# Shaping a minibinder against a CHAP domain surface

On the CHAP domain-containing protein of Bifidobacterium longum, this binder covers a helical patch of small hydrophobic side chains, a neighbouring helix bearing aromatic and charged residues, and a tryptophan-bearing loop that runs into a strand. The 93-residue minibinder meets them with a long N-terminal loop and its helices 1 and 3. All structures here are predicted, and every change in binding is computed from them rather than measured.

Target sequence: GGAAPPEAAIARIGRRAKARLPRAFIRPVRALAGGIGGAVITVRRALAAGQCTYWAYERRRQMGIGTPSYLGNGGFWWRSAPAYGLRVDHTPQVGAALSFLPGQDGADGTYGHVAVVEAVYGDGTFQISEMNWGGPWNMHYRTLTNLGQYWFVH

Starting binder: DDFDFDIDDPSFFNYNENPDNPDDENNKAMAELFKAFFQGTVSEESIRKIDQLMRKFRRRLRSPGLSDPQKISIRMKLRALAILKRAIRQILA

Predicted starting complex, target first:
């Protein structure tokens, strides 16, 4: 799932995400070759497609729903999204992004997680799709029961 | 185009096995290829592995019964692999 810094750090979330590759990922053996800086940036962006936040953005886009690209870590979309005009509430709707608080339902304890609602059923349950559940590139489904405990970003 | 996310998430680089996921082996192989790129350990073998993996994902995409999210995820992986392959070619040239 997406990384989830402390609640008060929305502006820092953006800067941190771009600056925080582990040292092993910033210094490839080929860095001395001079011309690979653009390739590293491009591959870094391609690697990001395995993250829950990118999945939520892309899946919603394909559903015709716009999502700002600067919402930060998945566990904080519920808080960052209203500044960009998105409605946030506790009601699942197809296309909504479920922002899992850090530690909620197995989400990362620091970064939280974010998923997309794929179906809403008449019995109080709903289905989500998610990426990076159990590792990068791992697309996964869950069916959850809504008891009012979840934040949905529309 | 600039997507703001935290790529220092430990799960991003520490792939855990998920034996109940039919794509688990392919996802693991993909994660290892990206890891090798940033560690500077790619080679012509990496190109062959990427080609093999892309063929597996293309075959998977033709499978009946895939949901829209499943199709989208596979297309995203194919795009990511194509980008990685091009970058590795630049390094090896």
């Amino acid at each position: 799932g997406g990384a989830a810094p402390p609640e008060a750090a929305i502006a820092r979330i953006g800067r941190r995400a771009k600056a925080r590759l582990p040292r092993a990922f910033i210094r490839p053996v080929r860095a001395l070759a001079g011309g690979i800086g653009g390739a590293v940036i491009t591959v870094r962006r391609a690697l990001a497609a395995g993250q829950c936040t990118y999945w939520a953005y892309e899946r919603r886009r394909q559903m015709g729903i716009g999502t700002p690209s600067y919402l930060g870590n998945g566990g904080f979309w519920w808080r960052s999204a209203p500044a960009y005009g998105l409605r946030v509430d506790h009601t699942p709707q197809v296309g909504a992004a479920l922002s899992f608080l850090p530690g909620q339902d197995g989400a990362d304890g620091t970064y939280g997680h974010v998923a997309v609602v794929e179906a809403v059923y008449g019995d109080g349950t709903f289905q989500i799709s998610e990426m990076n559940w159990g590792g990068p590139w791992n697309m996964h489904y869950r069916t959850l029961t809504n008891l009012g405990q979840y934040w949905f970003v529309h | 185009d600039d997507f703001d996310f935290d790529i220092d998430d430990p799960s991003f680089f520490n792939y855990n096995e998920n034996p109940d996921n039919p794509d688990d082996e392919n996802n693991k192989a993909m994660a290892e290829l990206f890891k090798a790129f940033f560690q500077g350990t790619v080679s012509e073998e990496s190109i062959r592995k990427i080609d093999q993996l892309m063929r597996k994902f293309r075959r998977r995409l033709r499978s009946p019964g895939l949901s829209d999210p499943q199709k989208i995820s596979i297309r995203m992986k194919l795009r990511a692999l194509a980008i990685l392959k091009r970058a590795i070619r630049q390094i090896l040239a």

Each mutant is made from the parent, meaning the best design so far, and is compared with it. Edits always refer to binder residues.

## The N-terminal loop and the helical faces

The first mutant, p.Ile7Val with p.Phe13Tyr and p.Lys77Gln, is expected to be a much weaker binder than the starting design. In the binder's loop, Val7 loses isoleucine's contact with target Arg44, and Tyr13 only grazes target Leu47, where phenylalanine rests firmly. On helix 3, Gln77 stays against target Trp137 but lacks lysine's hydrogen bond to its backbone. Any of these losses could contribute.

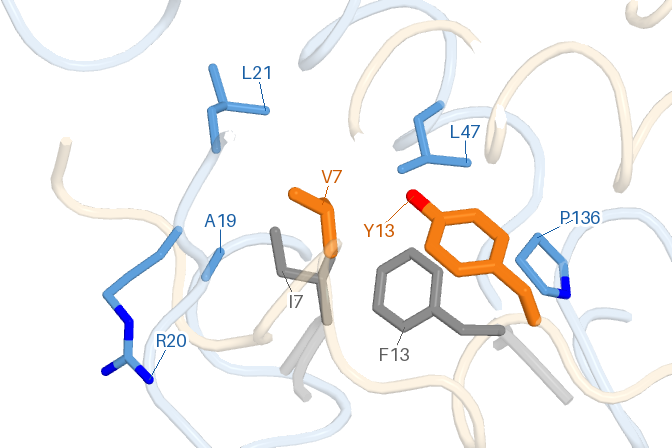
Close-up of p.Ile7Val and p.Phe13Tyr, with old side chains in gray, new ones in orange and target residues, including Leu47 and Pro136, in blue. Each close-up shows one of several predicted models, with close polar atoms joined by dashes; only those that persist from model to model count as bonds in the text.

Combining p.Asp4Thr, p.Gly40Tyr and p.Ser73Trp is also expected to give a far weaker binder. In the parent, Asp4 makes a backbone hydrogen bond with target Ser69, Gly40 has no steady contact, and Ser73 nestles against target Trp55 and Met139. The mutant cannot be placed reliably, so crowding by the bulky Trp73 on helix 3 is only a possibility.

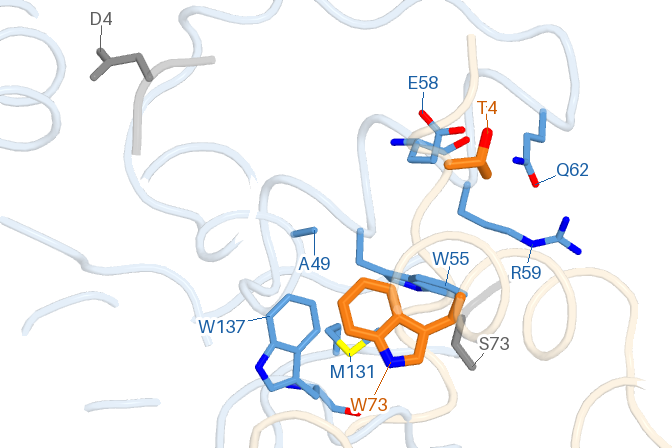
The edits p.Asp4Thr and p.Ser73Trp, with target Trp55, Met131 and Trp137.

With p.Phe13Pro, p.Asp23Glu and p.Phe37Trp, the design is expected to be a stronger binder. As the binder shifts, Pro13 meets target Pro136 in place of Leu47, while position 23 remains without a steady partner. On helix 1, Trp37 keeps phenylalanine's contacts with target Val40 and Val43 and adds Ala39. The larger ring may cover this hydrophobic patch better, and proline may stiffen the loop, but their effects cannot be separated. All three edits carry forward.

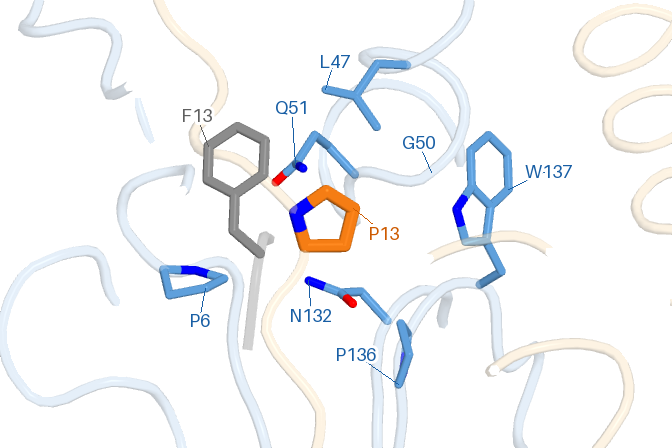
The edit p.Phe13Pro, with target Leu47, Pro136 and Trp137.

A much weaker binder is expected from p.Phe3Leu, p.Phe5Leu and p.Lys77Asn. The loop's leucines still reach target Tyr54, but offer no aromatic rings to this tyrosine-rich patch. Binder Asn77, like glutamine before it, loses the hydrogen bond to the backbone of target Trp137. The repetition suggests that this bond matters, although other edits accompany both losses.

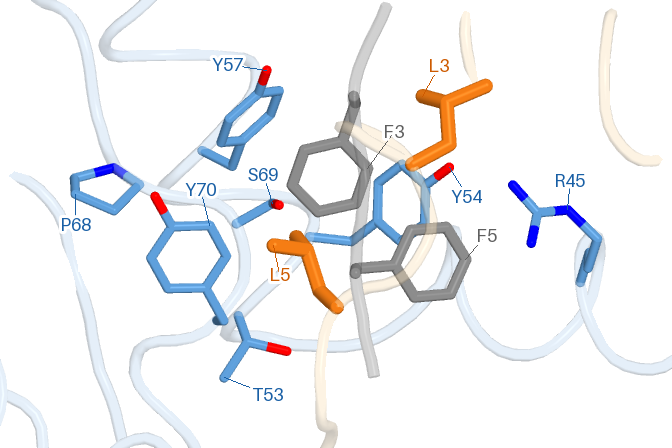
The edits p.Phe3Leu and p.Phe5Leu, with target Tyr54, Tyr57 and Ser69.

The mutant carrying p.Asp6Pro, p.Pro13Ala and p.Phe34Ala is expected to be a weaker binder. Its Pro6 gains a backbone hydrogen bond to target Arg44, but its Ala13 lets go of target Pro136. On helix 1, Phe34 spans target Val43, Ala46, Leu47 and Trp137, whereas alanine reaches only Leu47. Removing the ring probably leaves a hollow between the target's helix and loop.

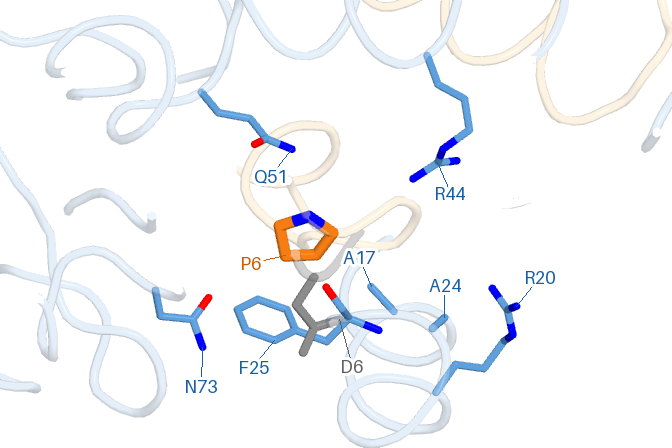
The edit p.Asp6Pro, with target Phe25, Arg44 and Gln51.

## Helix 3 and the surface around target Trp55

Together, p.Asp24Asn, p.Met30Phe and p.Pro69Met are expected to make a far weaker binder. The parent's Asp24 hardly meets the target, but its Met30 lies against target Trp137, and its Pro69 fits among target Trp55, Arg59, Met139 and Tyr141. Compact proline suits the start of a helix, and methionine may fit less well there. With no dependable placement for the mutant, the cause stays open.

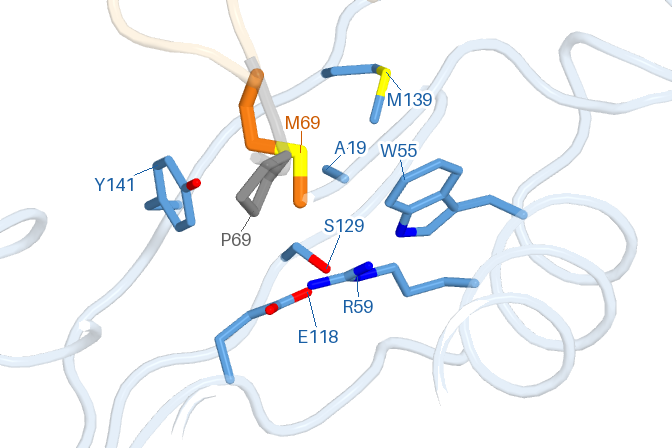
The edit p.Pro69Met, with target Trp55, Arg59, Met139 and Tyr141.

On its own, p.Ile72Leu is expected to yield a stronger binder. This helix 3 position keeps its contacts with target Trp55, Arg59 and Gln62 and now reaches Glu58. Leucine branches farther from the backbone than isoleucine and generally favors helices more, so it may settle better against the target's helix. The gain belongs to this edit, and the mutant becomes the parent.

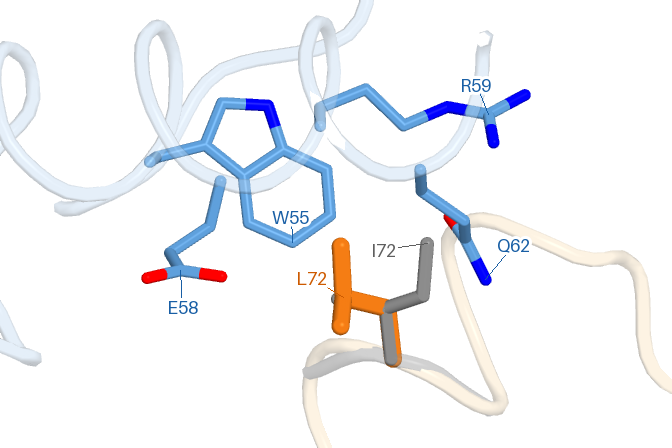
The edit p.Ile72Leu, with target Trp55, Glu58, Arg59 and Gln62.

## The binder's loop and the segment around target Met139

The mutant with p.Asp2Ile, p.Asp9Ser and p.Lys77Trp is expected to be a stronger binder. Its Ile2 gives up a backbone hydrogen bond to target Ser69, while Ser9 preserves the contact with target Tyr111. Binder Trp77 retains the hydrogen bond to the backbone of target Trp137 and also reaches Met139, consistent with indole offering both a donor and a broad face. In the shifted complex, binder Asn21 bonds to the backbone of target Met139, and binder Glu23 leans on that residue too. This network may explain the gain, though no edit is isolated. All three pass into the parent.

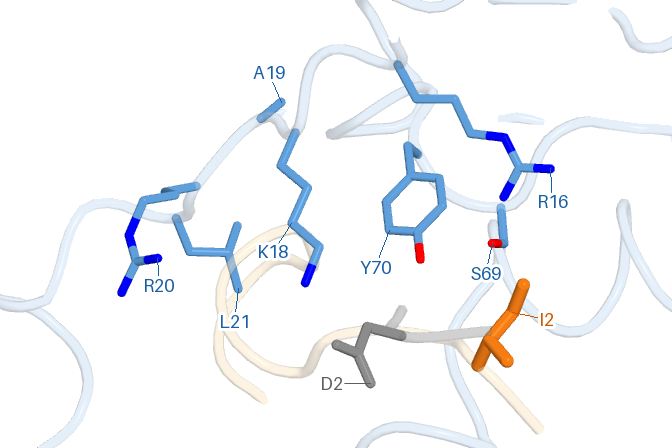
The edit p.Asp2Ile, with target Lys18, Ser69 and Tyr70.

The single edit p.Ser11Asp is expected to produce a much weaker binder. Serine in this loop position only brushes target Leu47, Gln51 and Pro136, and aspartate finds no steady partner. The binder moves, and its Asn21 and Glu23 lose their hold on target Met139. A charge beside a largely nonpolar patch may displace the loop, showing how a lightly engaged position can still matter.

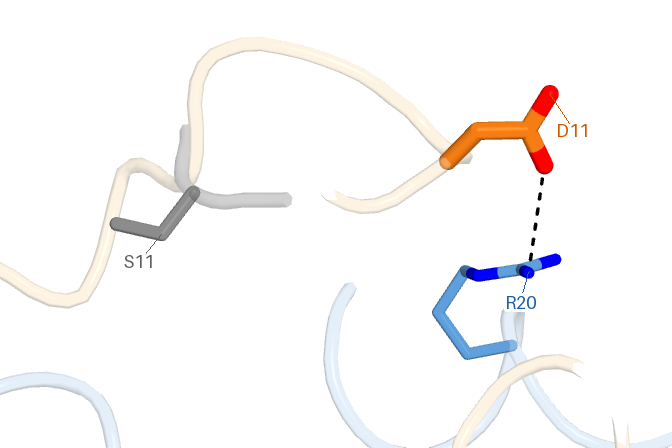
The edit p.Ser11Asp, with target Arg20.

Introducing p.Asp1Met, p.Asp6His and p.Asp8Thr is expected to leave a weaker binder. The original aspartates make little or no contact. Now Met1 meets target Arg20, His6 meets target Asn73 and Tyr111, and Thr8 hydrogen-bonds to target Gln51, while binder Pro69 loses target Tyr141. These contacts, mostly gains, do not explain the result.

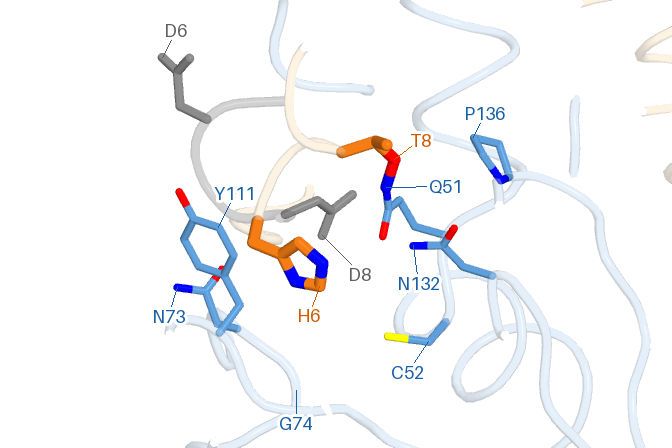
The edits p.Asp6His and p.Asp8Thr, with target Gln51, Asn73 and Tyr111.

For p.Ile7Glu, p.Phe12Asp and p.Glu23Gly, the expectation is a far weaker binder. Previously unengaged, position 7 now touches target Ile26, while position 12 remains marginal. Gly23 has no side chain to lay against target Met139, and binder Asn21 and Asn27 both lose their hydrogen bonds to that residue's backbone. Release of this strand is again a plausible cause.

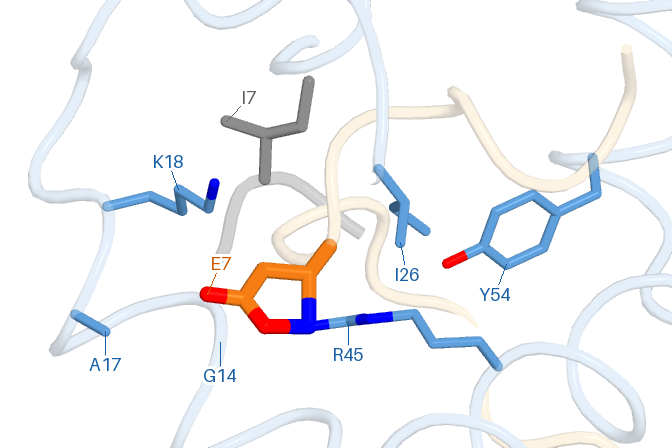
The edit p.Ile7Glu, with target Lys18, Ile26 and Arg45.

## Helix 1 and its surroundings

The set p.Asp1Val, p.Asn27Trp and p.Phe38Tyr is expected to give a much weaker binder. The parent's Asp1 is free, but its Asn27 bonds to the backbone of target Met139, and its Phe38 covers target Val43 and Leu47. Bulk at the polar site or a hydroxyl at the greasy one could be costly, although the mutant's position is too uncertain to tell.

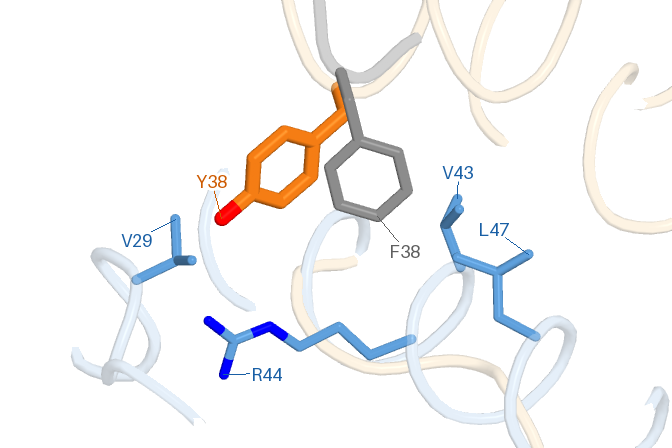
The edit p.Phe38Tyr, with target Val43, Arg44 and Leu47.

With p.Phe34Tyr alone, the mutant is expected to bind about as well as the parent. Tyrosine keeps the contacts with target Val43, Ala46 and Leu47 but loses Trp137. The ring appears to do the work, with no net benefit from the hydroxyl, and the parent keeps phenylalanine.

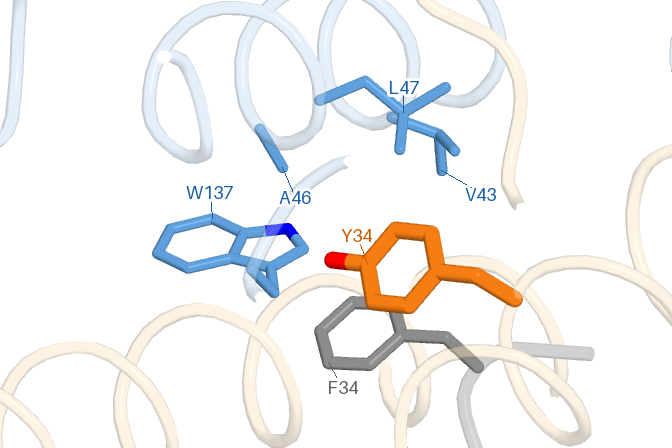
The edit p.Phe34Tyr, with target Val43, Ala46, Leu47 and Trp137.

A far weaker binder is expected when p.Phe5Arg, p.Asn27Arg and p.Leu84Asn come together. In the parent, Phe5 touches target Ala48, Asn27 engages target Asn138 and Met139, and Leu84 on helix 3 rests on target Val43. No trustworthy complex emerges for the mutant. Polar groups at hydrophobic sites may be responsible, as may the replacement of the short asparagine.

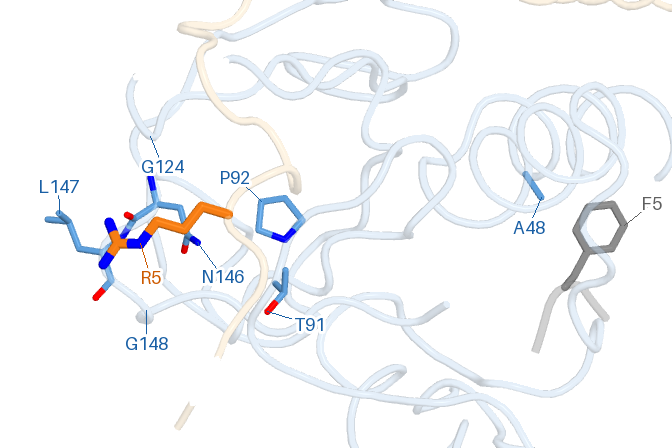
The edit p.Phe5Arg, with target residues including Ala48.

The mutant bearing p.Asp6Arg, p.Ile7Leu and p.Met30Tyr is expected to be a much weaker binder. Its Arg6 and Leu7, at previously unengaged positions, only skim the target. Tyr30 keeps methionine's contact with target Trp137 and adds a hydrogen bond to the backbone of target Ala46. However, the binder shifts, and its Asn21, Glu23 and Asn27 lose their links to target Met139, which probably outweighs the new bond.

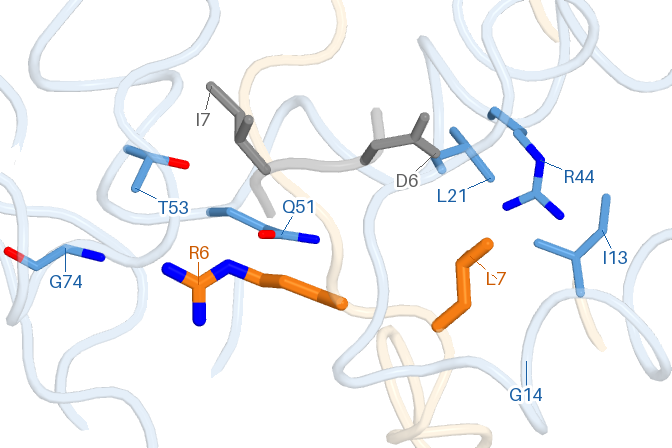
The edits p.Asp6Arg and p.Ile7Leu, with target Arg44, Gln51 and Gly74.

## The whole interface

The best design carries p.Asp2Ile, p.Asp9Ser, p.Phe13Pro, p.Asp23Glu, p.Phe37Trp, p.Ile72Leu and p.Lys77Trp. It is expected to be a much stronger binder than the start, and its interface is predicted with confidence.

Final binder: DIFDFDIDSPSFPNYNENPDNPEDENNKAMAELFKAWFQGTVSEESIRKIDQLMRKFRRRLRSPGLSDPQKLSIRMWLRALAILKRAIRQILA

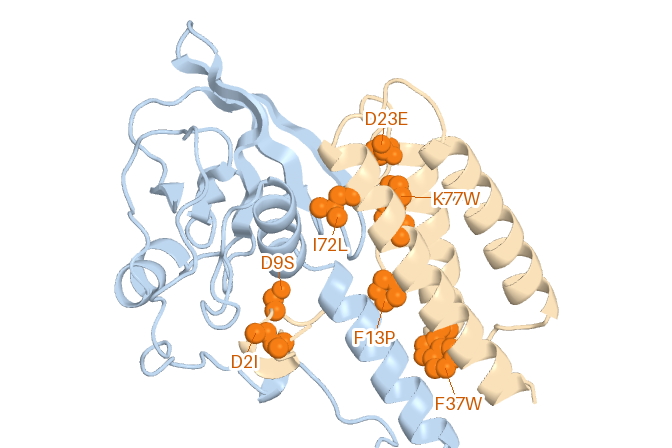
The final complex, with the target in pale blue, the binder in pale orange and side chains that differ from the start as orange spheres.

The predictions favor aromatic side chains at binder positions 34, 37 and 38, covering the target's hydrophobic helix from Ala39 to Leu47. Against target Trp55, they favor leucine at binder position 72, the only gain traced to a single edit, flanked by compact Pro69 and Ser73. Binder position 77 appears to need a side chain that can hydrogen-bond to the backbone of target Trp137, as lysine and tryptophan do.

They also favor keeping binder Asn21, Glu23 and Asn27 against target Met139, and avoiding aspartate at binder position 11. With less certainty, since the edits come in groups, they disfavor amides at binder position 77, alanine at 34, and bulky replacements at 27, 30, 69 or 73. Extra contacts from the N-terminal loop do not by themselves promise stronger predicted binding.